Mutating a minibinder against a BON domain-containing protein

The starting design is a helical minibinder of 93 residues that rests its first and fourth helices against a mostly helical surface of its target, a BON domain-containing protein. All structures and outcomes here are computed predictions, unconfirmed by experiment.

Target sequence: MMTHESGKDPRSASRSKDREDLAQCIEGYIERRASGRIRDLHVVCSEDKIILQGRSRTYHAKQLAQEAALDLTDGHSLLANQIVVC

Starting binder sequence: SNMIVKLLIGYKDLFKEVKAEAKKQGSDAADFADKLIKLVEKLEKLDDDDNSEEIKGIVKDAIKTLKDLLKATKKLPPAQQEEVKHMVKFLAP

This is the structural model for those sequences.
Amino acid sequence: MMTHESGKDPRSASRSKDREDLAQCIEGYIERRASGRIRDLHVVCSEDKIILQGRSRTYHAKQLAQEAALDLTDGHSLLANQIVVC
Amino acid sequence: SNMIVKLLIGYKDLFKEVKAEAKKQGSDAADFADKLIKLVEKLEKLDDDDNSEEIKGIVKDAIKTLKDLLKATKKLPPAQQEEVKHMVKFLAP
Repeated sequence: MMTHESGKDPRSASRSKDREDLAQCIEGYIERRASGRIRDLHVVCSEDKIILQGRSRTYHAKQLAQEAALDLTDGHSLLANQIVVC
Repeated sequence: SNMIVKLLIGYKDLFKEVKAEAKKQGSDAADFADKLIKLVEKLEKLDDDDNSEEIKGIVKDAIKTLKDLLKATKKLPPAQQEEVKHMVKFLAP
């Protein structure tokens, strides 16, 4: 039996997993550049959009996270910075 | 695209931290981290317009070195292990 027995649609699952792995790399990168100041940092990657989510006590940390994401994407993707300063 | 190159360059500070920690422990990870730093420094000097084949070769070498580093990270802080793991998973699916 040629197995798809892993139980996954290889095409759909593979592209979704690639975006999730990229999002994890971007999260780690941002966490390093903002010195861990973004609480509940979460990055969502789609084909043409990157969304930053989380909470920060300062606008400076929110801006550091945005600058880090812009550096990585080189303006290739639309960036939505949804980090809340509270 | 240049995203892989930017990720590698952006993680240079991680590789320096990994090298420092691994040297304290006498771990083989120090040599792999040092190689990554040198590969990144080559990438920083290259103009993307004129050096496409060389950049591809350096990226290939960096991915291979990241895999070797991941195997050697067991004594490193968990956060460093996770960052290397995510890079390997993304770059070498």

On binder helix 1, M3, K6 and L7 cover a patch formed by the target's L22, C25, L72, T73 and D74. Binder Y11 lies against target Y29 and hydrogen bonds to the target backbone, while binder L14 and E17 meet target R32. From helix 4, binder E83 also pairs with R32, H86 leans on target Q24, and F90 sits against target D21, L22 and C25. Binder K89 lies near another positive charge, the target's K17.

Each round mutates the best design so far, called the incumbent, and is judged against it. Mutations always refer to the binder.

Round 1 tries P93N, at the binder's C-terminus, and it is predicted to be beneficial. The proline only grazes target D18, and the asparagine grazes both K17 and D18. A flexible, polar residue may suit this charged edge, though such faint contacts explain little. N93 is carried forward.

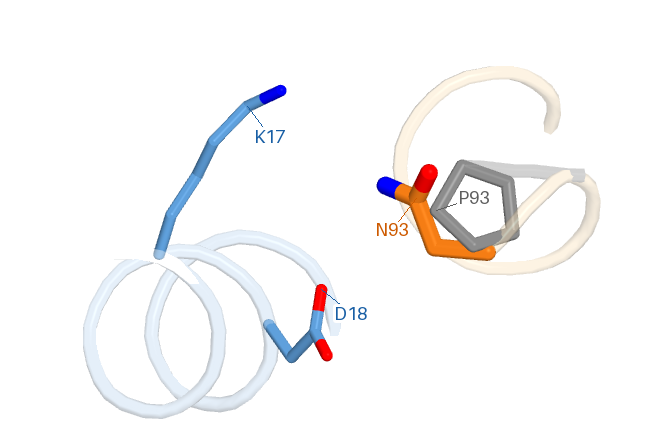
P93N near target K17 and D18, with the old side chain in gray, the new one in orange and target residues in blue. Throughout, dashed lines are the polar contacts of just the one model drawn; a bond that most other predictions lack is treated as absent in the text.

In round 2, L7Y on helix 1 scores below the incumbent. The leucine touches target C25, Y29 and L72, whereas the tyrosine keeps only C25. Binder Y11 shifts its contacts, and on helix 4, H86 loses target Q24 and F90 loses target L22. The ring probably fits this hydrophobic site poorly and unsettles both helices. L7 stays.

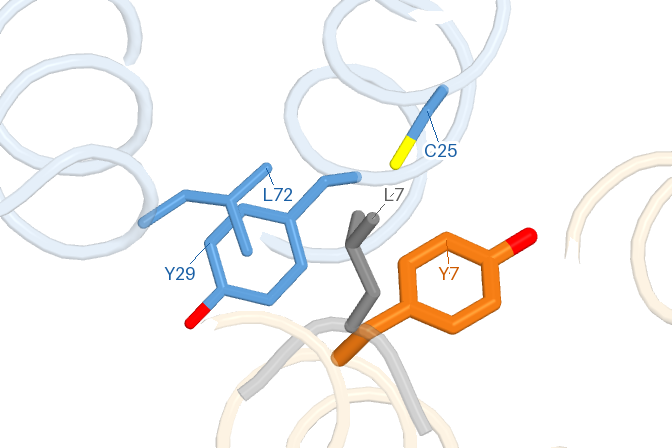
L7Y with target C25, Y29 and L72.

Round 3 places S1Y at the N-terminus, and the model finds the variant less likely to bind. The serine forms a backbone hydrogen bond with target D74, while the tyrosine has no lasting contact. A bulky first residue may change how the chain end lies, giving up that bond for nothing. The serine is kept.

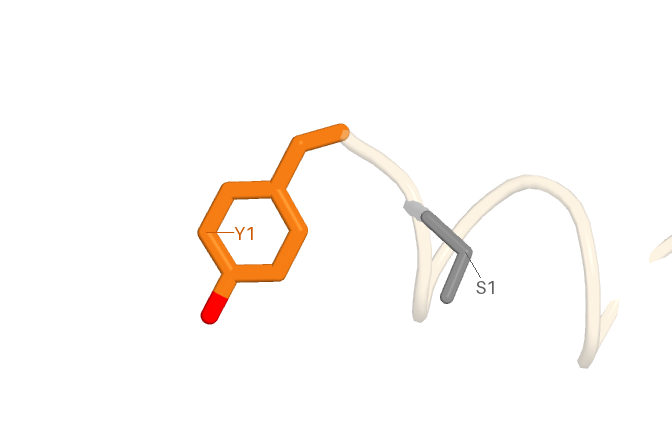
S1Y, with the old binder overlaid on the new pose and no target residue near enough to draw.

Round 4 brings K6I, on helix 1, which is predicted to be strongly deleterious. The lysine hydrogen bonds to the backbone of target D71, lies along L72 and forms a salt bridge with D74. Isoleucine touches target Y29, D71 and L72 but can make neither polar interaction. Extra packing appears to be a poor substitute for a positive charge beside two aspartates, and K6 remains.

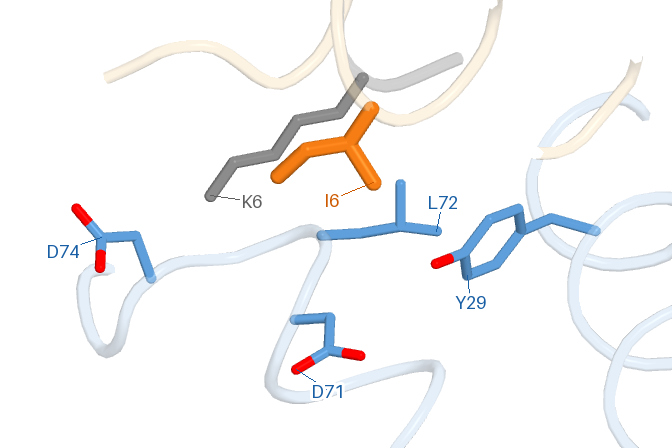
K6I with target Y29, D71, L72 and D74.

D13Y, further along helix 1, is the mutation in round 5, and it scores far below the incumbent. The aspartate merely brushes target R32, and the tyrosine merely brushes Y29. Elsewhere, binder F90 gains target D18, but binder K6 loses its bond to target D71, L7 loses target Y29 and Y11 loses target G28. The cost may come from a shift of the whole helix. The mutation is dropped.

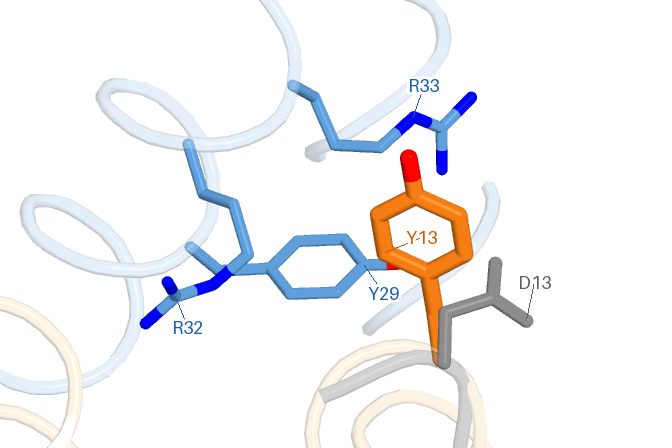
D13Y with target Y29, R32 and R33, the old binder overlaid on the new pose.

Round 6 tests Y11W on helix 1, and by the model the variant is much less likely to bind. The tyrosine rests on target G28 and Y29 and hydrogen bonds to the backbone of C25 and Y29. Tryptophan touches only C25, while binder L7 loses target C25 and Y29 and binder M3 loses target L72. Glycine leaves room for a partner on a helix surface, but the double ring may be too large for that room. Y11 is retained.

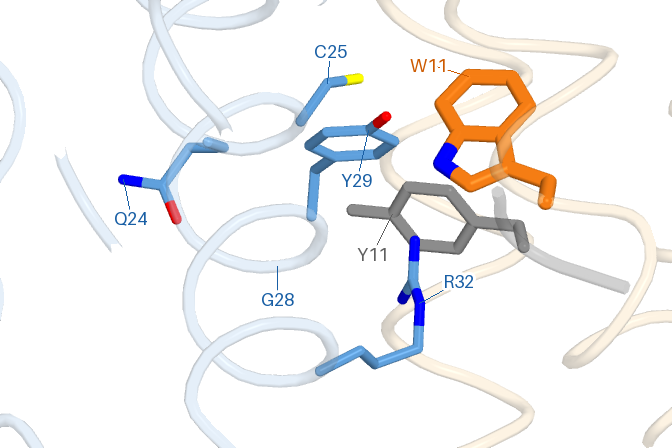
Y11W with target Q24, C25, G28, Y29 and R32.

In round 7, F90M on helix 4 is predicted to be highly deleterious. The phenylalanine spans target D21, L22 and C25, and with methionine the model cannot place the binder reliably. No new contacts can be read, but the loss suggests that this patch needs a broad, rigid ring more than a flexible hydrophobic chain. F90 stays.

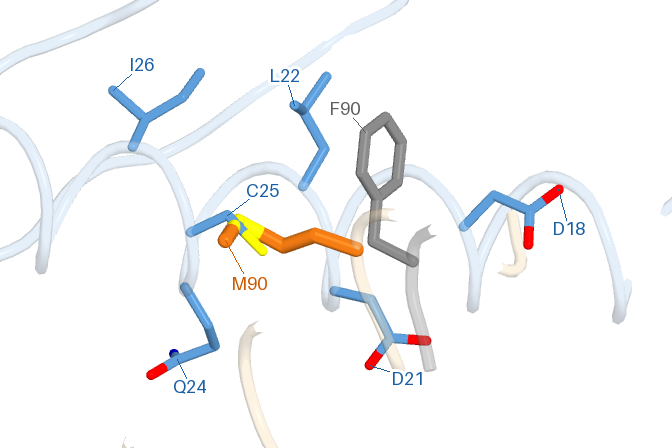
F90M with target D18, D21, L22, Q24, C25 and I26, the variant overlaid on the earlier design's pose.

Round 8 turns to L7A, which scores far below the incumbent. Where leucine bridges target C25, Y29 and L72, the alanine variant has no dependable bound arrangement. A methyl group presumably leaves a gap among these residues. Given the tyrosine result as well, the site seems sensitive to size in both directions, and leucine is kept.

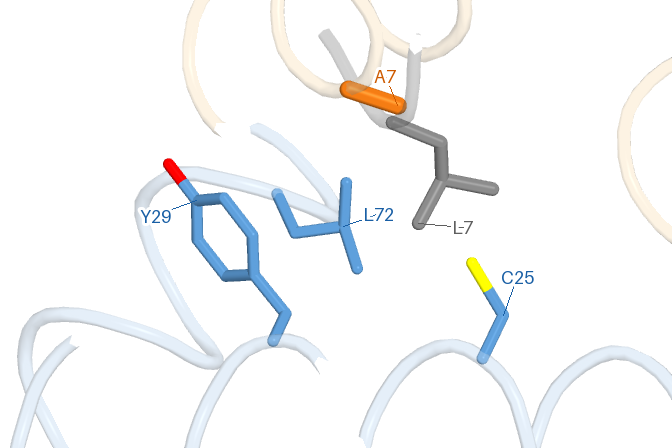
L7A with target C25, Y29 and L72.

Round 9 introduces A79K on helix 4, and the model rates the variant more likely to bind. Alanine makes no consistent contact, whereas the long lysine reaches target E31 and forms a salt bridge. Binder E83 now also lies near E31, an unfavorable pairing that the new positive charge may help offset. K79 joins the incumbent.

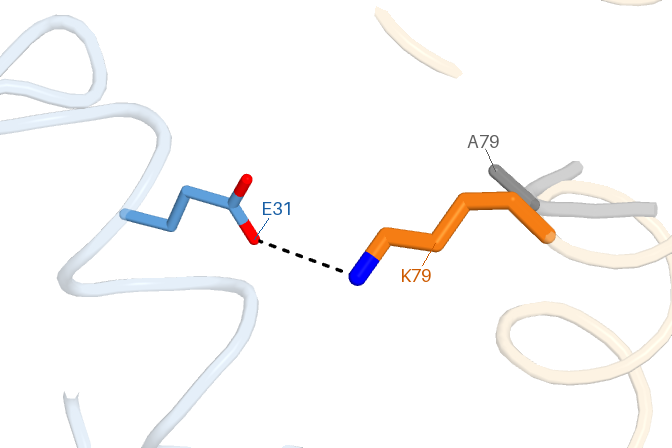
A79K with target E31.

G10P follows in round 10, on helix 1, and is predicted to be severely deleterious. The glycine lightly touches target Y29 and R32, and the proline variant cannot be positioned with confidence. Proline lacks the amide hydrogen needed within a helix, so it probably distorts the stretch carrying binder K6, L7 and Y11. G10 remains.

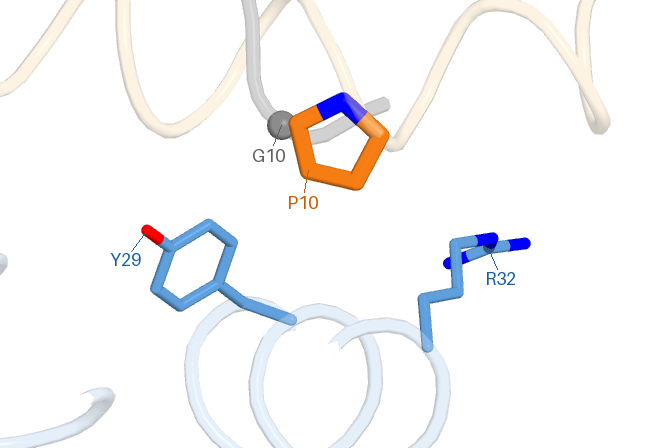
G10P with target Y29 and R32.

In round 11, E17R on helix 1 scores well below the incumbent, by a large margin. The glutamate forms a salt bridge with target R32, while the arginine settles on no target residue. Binder L14 also loses R32, and binder Y11 loses its bond to target Y29. New contacts from Y11 to R32 and from binder H86 to target D21 do not compensate. Replacing attraction with repulsion is the likely cause, and the glutamate stays.

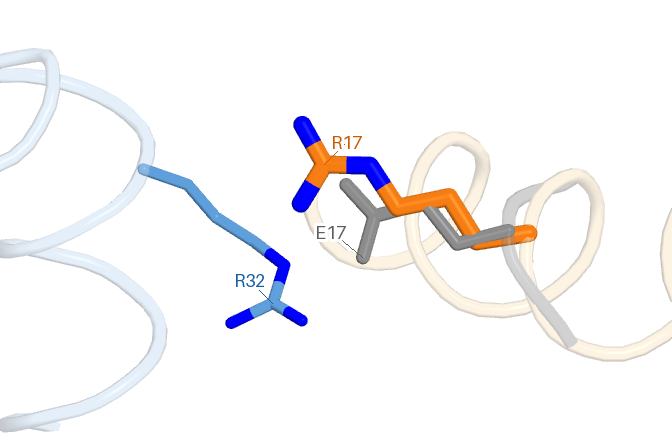
E17R with target R32.

Round 12 makes Y11F, which is predicted to be neutral. Without the hydroxyl, both hydrogen bonds to the target backbone disappear, but the ring still covers target G28 and Y29 and now meets R32. Either those bonds contribute little or the added packing replaces them. With no gain, the incumbent keeps its tyrosine.

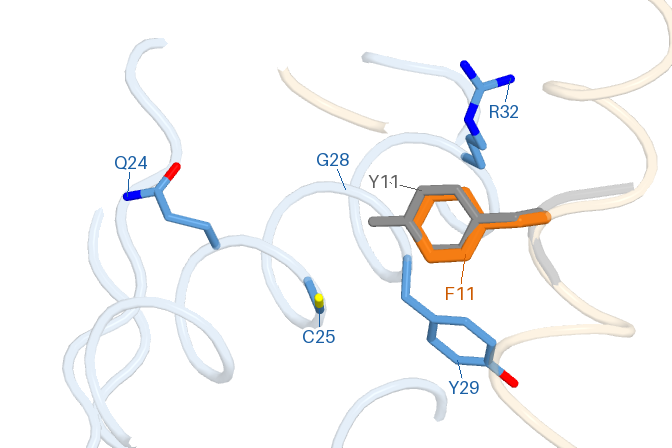
Y11F with target Q24, C25, G28, Y29 and R32.

Round 13 combines D13E on helix 1 with H86K on helix 4, and the pair scores below the incumbent. Both keep their predecessors' contacts, with E13 skimming target R32 and K86 lying on target Q24. Binder L7 loses target Y29, binder Y11 gains R32, and binder E83 moves away from target E31. These shifts offer no clear explanation, and neither mutation can be blamed alone. Both are discarded.

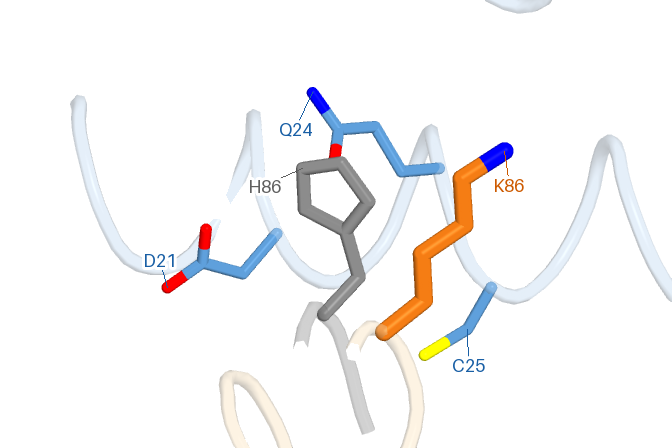
H86K with target D21, Q24 and C25.

With K79L in round 14, the design is less likely to bind, by the model. The salt bridge to target E31 disappears, and leucine makes only glancing contact with target R32. Binder L7 also loses target Y29, although binder E83 is relieved of its closeness to E31. Since lysine outperforms both alanine and leucine, its charge is probably what counts. K79 is retained.

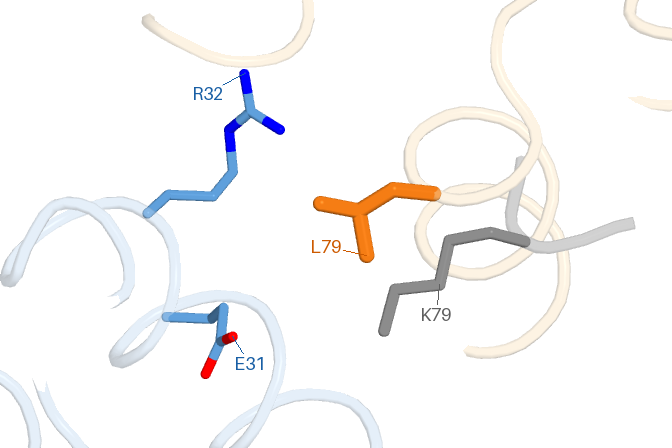
K79L with target E31 and R32.

Round 15 substitutes L7K, predicted to be strongly deleterious. In place of the leucine's contacts with target C25, Y29 and L72, the model offers no trustworthy complex. Burying a charge among largely nonpolar neighbors is costly, which would fit this result. Leucine, now favored over tyrosine, alanine and lysine, stays.

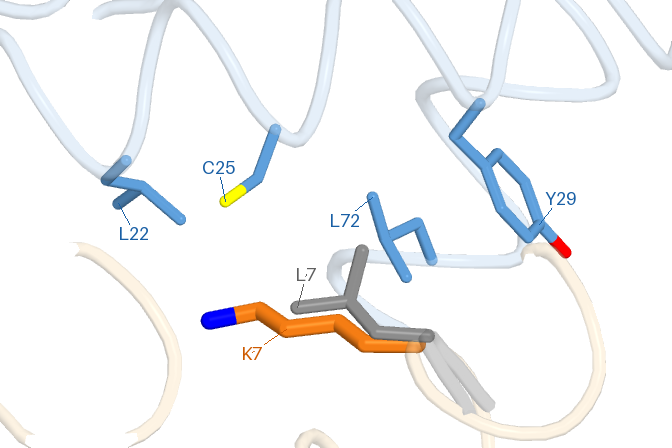
L7K with target L22, C25, Y29 and L72, the variant overlaid on the earlier design's pose.

In round 16, K89R on helix 4 scores above the incumbent. The lysine lies against target D21 but also near the positive K17. Arginine keeps the D21 contact without that close approach, and binder H86 gains a hydrogen bond to D21. The charge is unchanged, so the benefit plausibly comes from placing it better. R89 is carried forward.

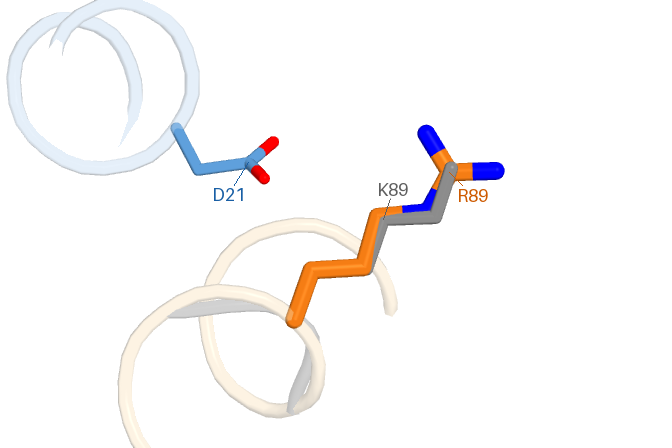
K89R with target D21.

Round 17 pairs Y11M on helix 1 with F32Y on helix 2, and together they are predicted to be beneficial. Methionine gives up the tyrosine's backbone hydrogen bonds and its contact with target Y29, lying instead on target G28 and R32. Binder position 32 stays clear of the target with either ring. Binder K6 gains packing against target D71, while binder L7 loses target L72. A flexible chain may settle well over G28, but neither mutation is tested alone, so the credit belongs to the pair. Both are kept.

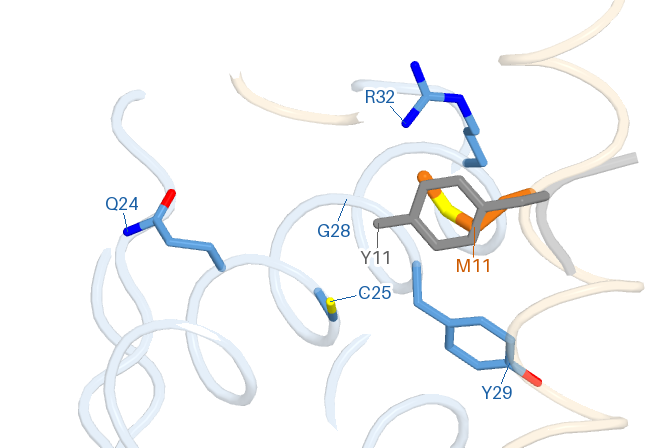
Y11M with target Q24, C25, G28, Y29 and R32.

This design is the best overall, carrying Y11M, F32Y, A79K, K89R and P93N. It scores far above the starting design, and its interface is predicted with confidence.

Final binder sequence: SNMIVKLLIGMKDLFKEVKAEAKKQGSDAADYADKLIKLVEKLEKLDDDDNSEEIKGIVKDAIKTLKDLLKATKKLPPKQQEEVKHMVRFLAN

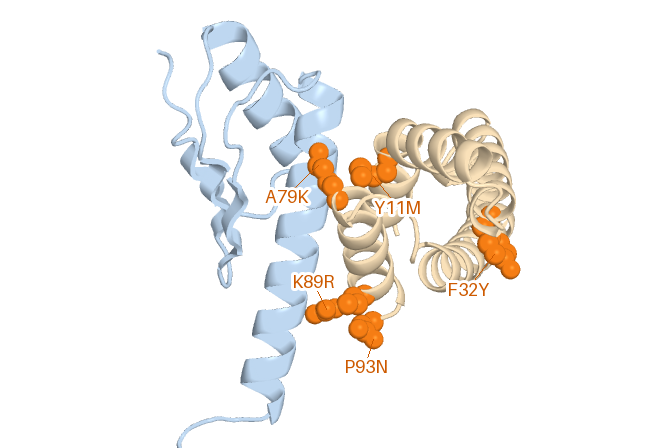
The final complex, with the target in pale blue, the binder in pale orange and side chains that differ from the start as orange spheres.

For this target, the predictions favor a nonpolar center bordered by matched charges. The center takes a medium-sized aliphatic residue at binder position 7, leucine, against target C25 and Y29, and an aromatic ring at position 90 against target D21, L22 and C25. Binder M3 and M87 add packing in the final model, though neither is varied. Position 11, over target G28, accepts tyrosine, phenylalanine or, alongside F32Y, methionine, so its hydrogen bonds appear dispensable.

Around the border, the model prefers lysine at binder position 6 for target D71 and D74, lysine at 79 for target E31, and arginine at 89, which forms a salt bridge with target D21 in the final complex. Target R32 is best met by negative charge from binder E17, with E83 also pairing there and L14 lying alongside.

The predictions disfavor small, charged or bulky aromatic residues at binder position 7, tryptophan at 11, methionine at 90 and proline at 10. They also argue against tyrosine at the peripheral positions 1 and 13, positive charge at 17, and trading the salt bridges at 6 or 79 for hydrophobic side chains.